The starting design is an antibody Fv set against a DUF5348 domain-containing protein from Psychrobacter, with both VH and VL touching the target.

Target sequence: MIKSGDKLICTCGNDFFIEGSVYTVGSIISDKFFQINVGANDEYWYATKDSEGIYVRFNEEDHLVNDAFFALLKHQC

Starting design: VH: QVQLQESGPGLVKPSQTLSLTCSFSGFSLSDERVVAGWIRQPSGKGLEWLAHILILDIKHYNPSLKSRLTISKDTSKNQVSLKITSVTAADTAVYFCAHALYSLKYFTYWGQGTLVTVSS VL: DIQMTQSTSSLSASVGDRVTITCRASQSIGKILNWYQQKPGKAVKLLIYYASKLQSGVPSRFSGSGSGTDYTLTISSLQQEDFATYFCQQKTGLSSTFGQGTKLEIK

Co-folded model of the target and the binder:
């Protein structure tokens, strides 16, 4: 479903992802895991798509960094 | 409680292959999100990242050492292994394994390290 | 590869002192900078992640700051158990690099 080159809009941001900004899907690992490219050099983050949505998990234990959430940016045909 | 324990040969002769094993407890390597890595430290020197392994056996290696390194995991034993071929005295170091989650850019838990000496 | 430099290899201080340890990256790393504490024979301990976020269970006297290429770890009031080696680490891409470490010694 998610493919390399797809565009994602950040719906909930943090220090690393700006709400309202558009990001590009990089390498696909599986239908669940993939990379989101960030503009600096080789920088990317591993993202997840599941029943929670599309996100980069930051908040694993201590809630000090918000997770970033995304929506697939669809083009009209 | 996540715990990691390195196991290694202690002493290896030059030109041989160094084999290391890291045993995990408190986390399962069958968890898709778990990343395991290896870092080493020569005596009195800094830390050098060697390799890590992700889900689907995706592997990343330190480019300067890539030709000599092999990382693998055995989810049934909850173990990660590292092999270094053609060792020299420069490979004498304390070897650490470390745990991360795939979406994070830091190593959360480390083992105590195991000393490997390469000597004739 | 991004080089990480800790210009001070050894630092002497007394219990109660405020200590600052610095780390510089060869290029901007976007706050993807972590600090670790190392004591001989013990597991390395994560202190600070993403430049300034305090790991669970780490005393509040530890703090981190910085952006771009320049980062600092601060211990506001040094305790006996804080004498150790501290190193920074970046992981912006496929590989990771560490600073060479700063050993904090008792004066």
């Amino acid at each position: 479903m998610i493919k390399s080159g797809d565009k994602l809009i950040c719906t909930c941001g943090n220090d690393f992802f700006i709400e309202g900004s558009v990001y590009t899907v990089g390498s696909i690992i599986s239908d669940k895991f993939f990379q989101i490219n960030v503009g600096a050099n080789d920088e990317y983050w591993y993202a997840t798509k599941d029943s929670e949505g599309i996100y980069v998990r930051f908040n694993e234990e201590d809630h000090l960094v918000n997770d970033a959430f995304f929506a697939l940016l669809k083009h009209q045909c | 409680q996540v715990q990691l324990q390195e196991s290694g040969p202690g002493l290896v002769k030059p030109s041989q292959t160094l084999s290391l094993t890291c045993s995990f407890s408190g986390f399962s390597l069958s968890d898709e999100r778990v990343v395991a890595g290896w870092i080493r430290q020569p005596s009195g020197k800094g830390l050098e990242w060697l390799a890590h392994i992700l889900i689907l056996d995706i592997k990343h290696y330190n480019p300067s050492l890539k030709s000599r390194l092999t990382i693998s995991k055995d989810t049934s034993k909850n173990q990660v292994s590292l092999k270094i071929t053609s060792v020299t005295a420069a490979d004498t170091a304390v070897y650490f394994c470390a745990h991360a989650l795939y979406s994070l850019k830091y190593f959360t838990y480390w083992g105590q390290g195991t000393l490997v000496t390469v000597s004739s | 590869d991004i080089q990480m430099t800790q210009s001070t290899s050894s630092l002497s201080a007394s219990v109660g002192d405020r200590v600052t340890i610095t780390c510089r990256a060869s290029q901007s790393i976007g706050k993807i900078l972590n600090w670790y504490q190392q004591k001989p024979g013990k597991a390395v301990k994560l202190l600070i992640y993403y430049a300034s976020k305090l790991q669970s269970g780490v005393p509040s006297r530890f703090s981190g700051s910085g952006s771009g290429t320049d980062y600092t770890l601060t211990i506001s009031s040094l305790q006996q158990e804080d004498f150790a080696t501290y190193f920074c680490q970046q992981k912006t891409g496929l590989s990771s690099t560490f600073g060479q470490g700063t050993k904090l010694e008792i004066k």

Numbering runs sequentially along each chain. Binder residues carry VH or VL, and residues without a prefix belong to the target. All structures and effects on binding described here are computed, and none has been measured in a laboratory.

In CDR-H3, VH Y102 lies against F33 and Y46, VH L104 against F58, and VH K105 against W45. CDR-H2 covers I29, F33 and Y46, while VL Y50 meets an aromatic cluster of F16, W45 and F58. Salt bridges join VH E32 to K32, VH R33 to E60, and VL K53 to D15. Each mutant is compared with its parent, the best design so far.

## Mutant 1

What does VL Y50L do in CDR-L2? It is predicted to diminish binding, so the parent stays. The tyrosine rests against F16, W45 and F58, whereas the leucine mutant cannot be placed reliably. A broad ring probably suits this aromatic cluster better than a smaller, branched side chain.

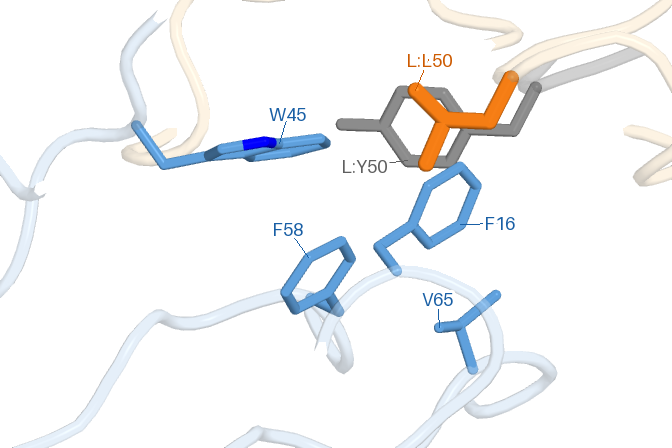
VL Y50L beside F16, W45, F58 and V65, with the old side chain gray, the new one orange and target residues blue. Throughout, dashed lines are the polar contacts of just the one model drawn; the text follows the consensus of the predictions, so the two can differ.

## Mutant 2

How does VH Y102N + VL Y50V fare? It scores far below the parent and is dropped. The pair removes the ring facing F16, W45 and F58, along with the tyrosine that touches F33 and Y46 and hydrogen-bonds to T48. Lost nonpolar surface is a plausible cause, but the new pose is uncertain and the blame cannot be divided.

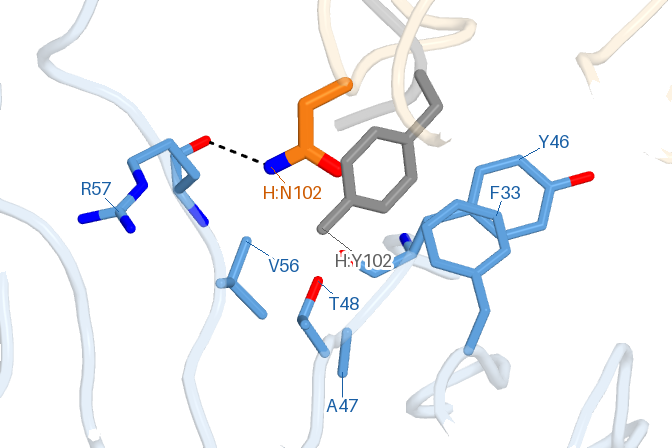
VH Y102N with F33, Y46, T48 and R57.

## Mutant 3

What follows from VL L94D in CDR-L3? The mutant comes out ahead in the prediction and becomes the parent. Leucine only leans on Y44, while aspartate hydrogen-bonds to it. The backbone of VL G93 also gains a bond to Y44, although VH I55 leaves I29. This target tyrosine seems to prefer a polar partner.

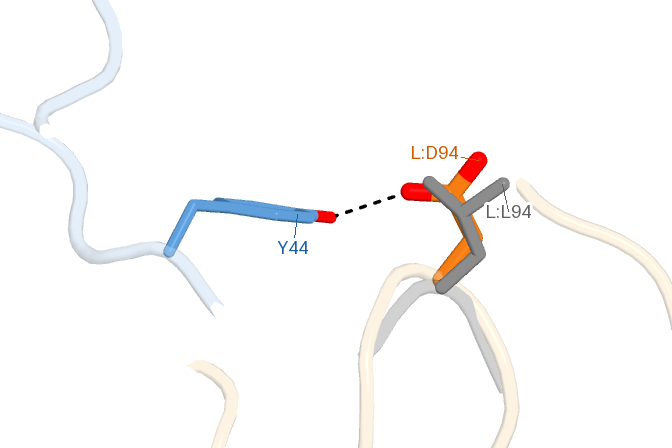
VL L94D next to Y44.

## Mutant 4

Does VH L54I + VL Q55N make a difference? It scores about level with the parent and is not kept. In CDR-H2, isoleucine meets Y46 as leucine does, as one might expect of similar nonpolar side chains. The shorter amide of VL N55 gives up only a faint contact with E61.

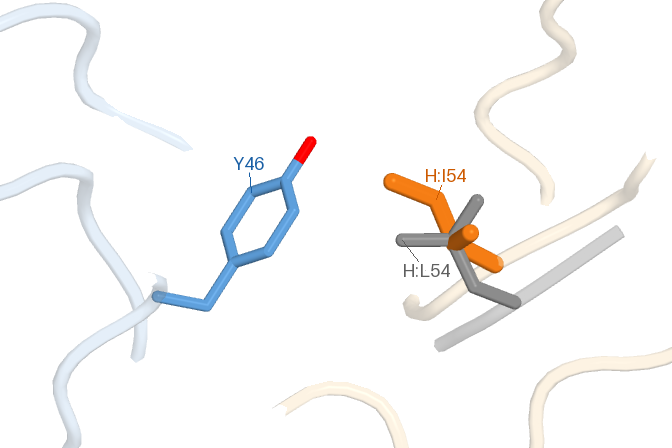
VH L54I next to Y46.

## Mutant 5

What about VL L54F in CDR-L2? Predicted binding hardly moves, and the parent stands. Leucine grazes L64, and phenylalanine merely brushes D62 and L64, while VL I32 loses touch with F16. The position appears too peripheral for a larger side chain to bury much surface.

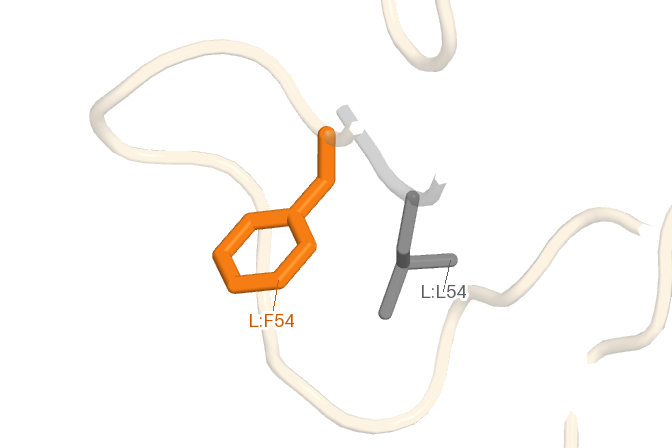
VL L54F, with no target residue near enough to draw.

## Mutant 6

How does the neighbouring change VL K53Y compare? It is predicted to boost binding greatly and is carried forward. Tyrosine replaces the salt bridge to D15 with a hydrogen bond and still lies against L64 and V65. Its ring may suit those nonpolar residues better than a flexible lysine, while its hydroxyl satisfies the aspartate. Elsewhere, VH I55 regains I29 and VH T108 meets E60.

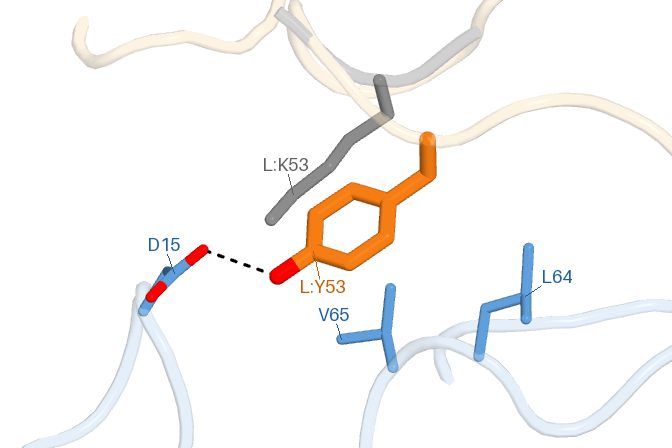
VL K53Y with D15, L64 and V65.

## Mutant 7

What happens with VH L104Q + VL T92S? This mutant is more likely to bind, by the model, and takes over as parent. VL S92 hydrogen-bonds to E43, which threonine scarcely reaches. VH Q104 only skims E60, giving up leucine's contacts with F58, N59 and E60, and VH T108 loses its hold on E60. The new bond may help, but this pair alone cannot assign the credit.

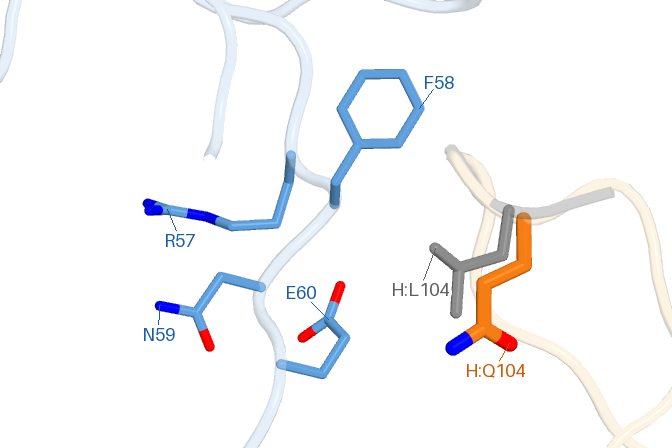
VH L104Q with R57, F58, N59 and E60.

## Mutant 8

What if VH Q104L restores the leucine? It comes out behind in the prediction, so glutamine stays. Leucine again settles against F58, N59 and E60, while VH I55 loses Y46. Glutamine is thus favored in this parent, although the local contacts do not explain why.

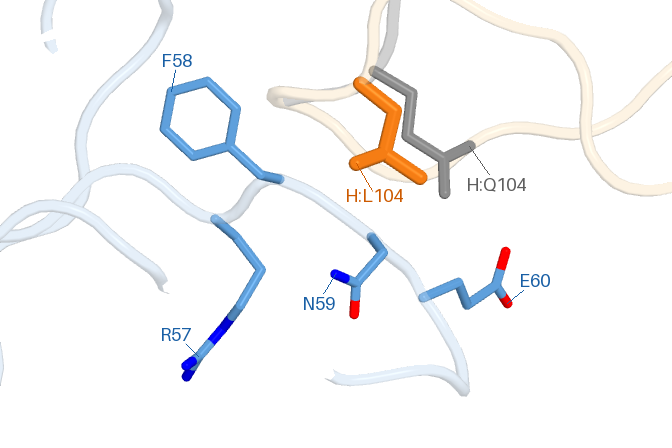
VH Q104L with R57, F58, N59 and E60.

## Mutant 9

Where does VH L101G + VH S103N + VL Y53H land? It is far less likely to bind, by the model, and is set aside. VH G101 has no side chain to lay against E60. VH N103 trades serine's bond to the R57 backbone for one to the Y46 backbone, and touches W45 and Y46. VL H53 keeps the D15 bond but loses L64 and V65.

VH I55 and VH L56 also leave I29, and VH Y102 leaves F33. These scattered losses probably outweigh the gains, though no single change is isolated.

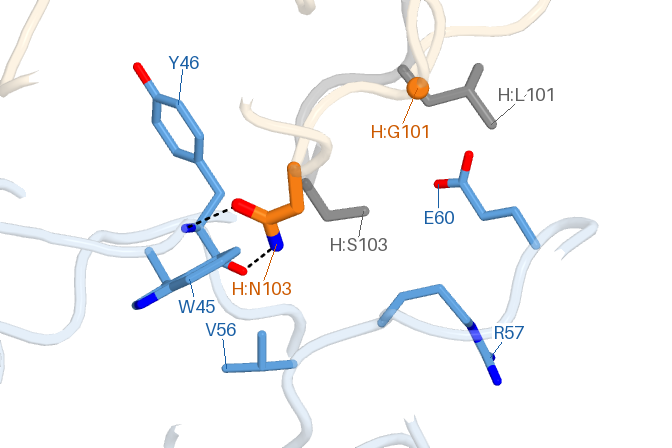
VH S103N + VH L101G with W45, Y46, R57 and E60.

## Mutant 10

What is the effect of VH L101K + VH Y102N + VL Y50V? The combination is predicted to diminish binding sharply, and the parent remains. VH K101 hardly reaches E60, where leucine rests. VH N102 abandons F33, Y46 and T48 for R57 and E60, and VL V50 retains only F16 of its cluster. VH S103 also loses R57. As in mutant 2, uncovering both aromatic patches is a likely cost.

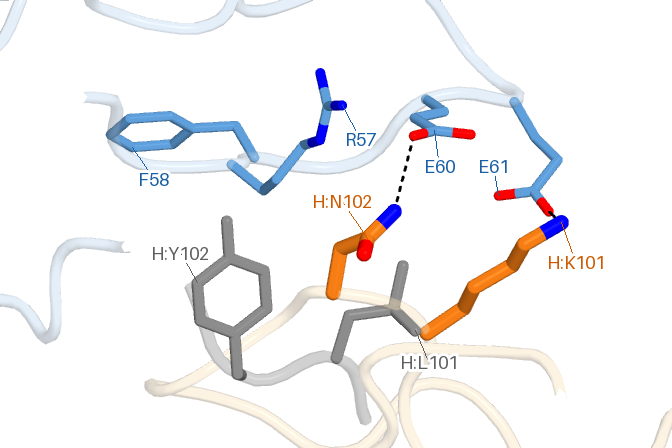
VH Y102N + VH L101K near R57, F58, E60 and E61, with the old binder overlaid on the new pose.

## Mutant 11

What does the charge reversal VH R33E do in CDR-H1? It scores below the parent and is not adopted. Arginine's salt bridge to E60 disappears, and glutamate makes only glancing contact with T48 and R57. VH L101 loses E60 and VH Y102 loses F33, despite gains elsewhere. The cost may come from breaking a charge pair without forming another.

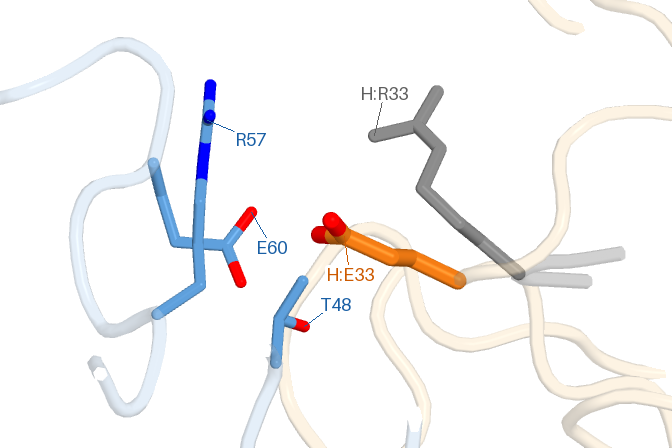
VH R33E with T48, R57 and E60.

## Mutant 12

Does VL I32V in CDR-L1 matter? The prediction puts it about even with the parent, which is retained. The shorter valine gives up F16 but still meets W45, suggesting that this position tolerates a small trim.

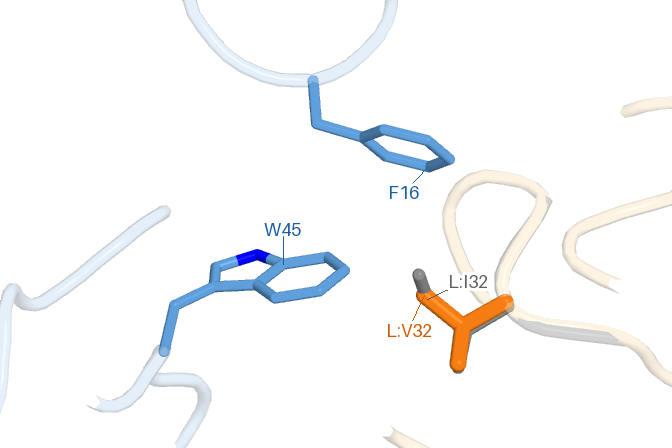
VL I32V with F16 and W45.

## Mutant 13

How does VH R33E + VH Y102I + VH Q104L turn out? It comes out ahead in the prediction and becomes the parent. VH E33 gives up the E60 salt bridge but now forms one with R57 and touches F33. VH I102 keeps F33 and Y46 without tyrosine's bond to T48, and VH L104 returns to F58, N59 and E60. VH H99 gains a hydrogen bond to E60, while VL Y49 loses its bond to D62.

Both VH R33E and VH Q104L score below the same parent on their own, so context matters. Perhaps the smaller isoleucine lets glutamate reach R57, but VH Y102I is not tested alone.

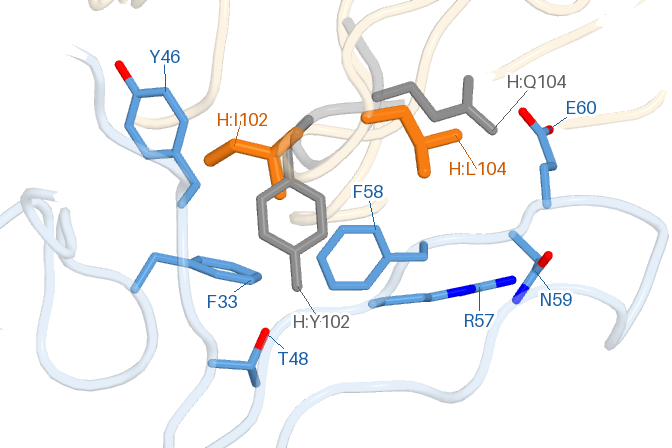
VH Y102I + VH Q104L with F33, Y46, R57, F58, N59 and E60.

## Mutant 14

What comes of VL G30R in CDR-L1? It is about as likely to bind as the parent, by the model, and is left out. Where glycine just brushes F16, arginine lies against it, bonds to its backbone and pairs with E43. VL K31 also pairs with D15. However, VH K105 and VL S92 lose their bonds to E43, and VL Y53 loses its bond to D15, so the new contacts seem mostly to replace old ones.

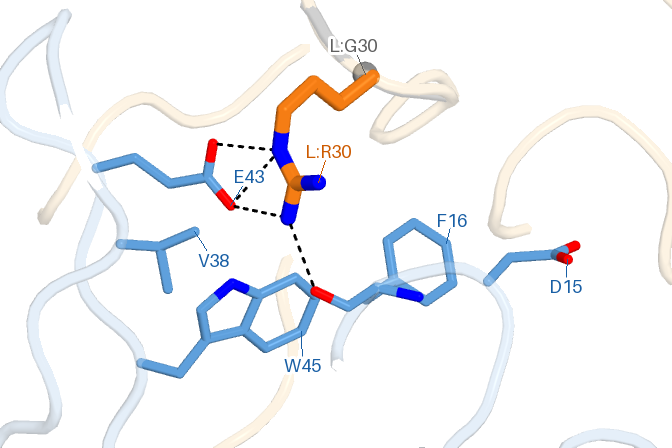
VL G30R with D15, F16, E43 and W45.

## Mutant 15

How does VH H60S in CDR-H2 compare? It leaves predicted binding essentially unchanged, and the parent is kept. Histidine sits at the fringe of Y44 and Y46, and serine makes no lasting contact, so there is apparently little to lose.

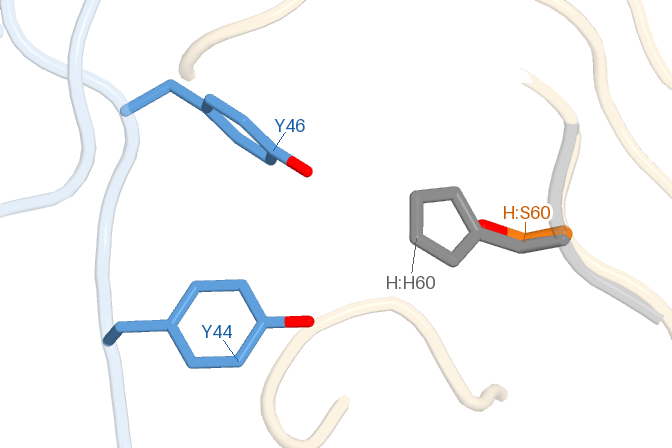
VH H60S with Y44 and Y46.

## What the target wants

The best design is mutant 13, which scores far above the start and has a confidently predicted interface. It carries VH R33E + VH Y102I + VL K53Y + VL T92S + VL L94D.

Final design: VH: QVQLQESGPGLVKPSQTLSLTCSFSGFSLSDEEVVAGWIRQPSGKGLEWLAHILILDIKHYNPSLKSRLTISKDTSKNQVSLKITSVTAADTAVYFCAHALISLKYFTYWGQGTLVTVSS VL: DIQMTQSTSSLSASVGDRVTITCRASQSIGKILNWYQQKPGKAVKLLIYYASYLQSGVPSRFSGSGSGTDYTLTISSLQQEDFATYFCQQKSGDSSTFGQGTKLEIK

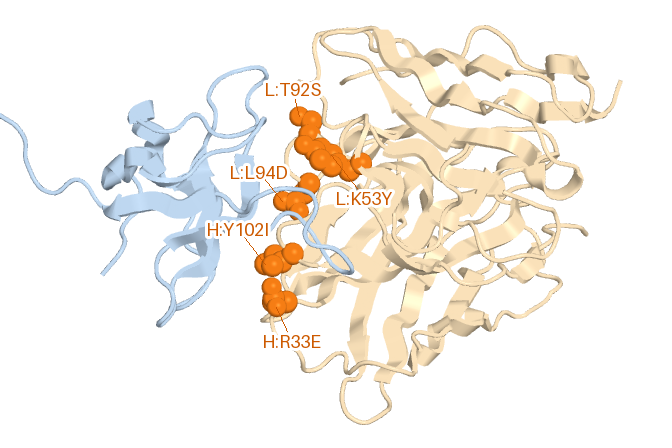
The whole final complex, with the target pale blue, the binder pale orange and side chains that differ from the start as orange spheres.

The predictions favor nonpolar cover for the target's aromatic patches: VL Y50 against F16, W45 and F58, and tyrosine or isoleucine at VH 102 against F33 and Y46. The clearest single gains come from VL Y53, which combines a bond to D15 with contact on L64 and V65, and from VL D94, a polar partner for Y44.

Around these, the best model places VL S92 and VH K105 at E43, and VH L101 and VH S103 at R57. VH E33, paired with R57, and VH L104, along F58 to E60, are favored together with VH I102. With tyrosine at VH 102, arginine and glutamine respectively do better.

The predictions disfavor leucine at VL 50, combinations that strip cover from the nonpolar patches, and a charge reversal that finds no new partner. They offer little reward for changes at fringe positions such as VL 54 and VH 60, or for new contacts that displace existing ones.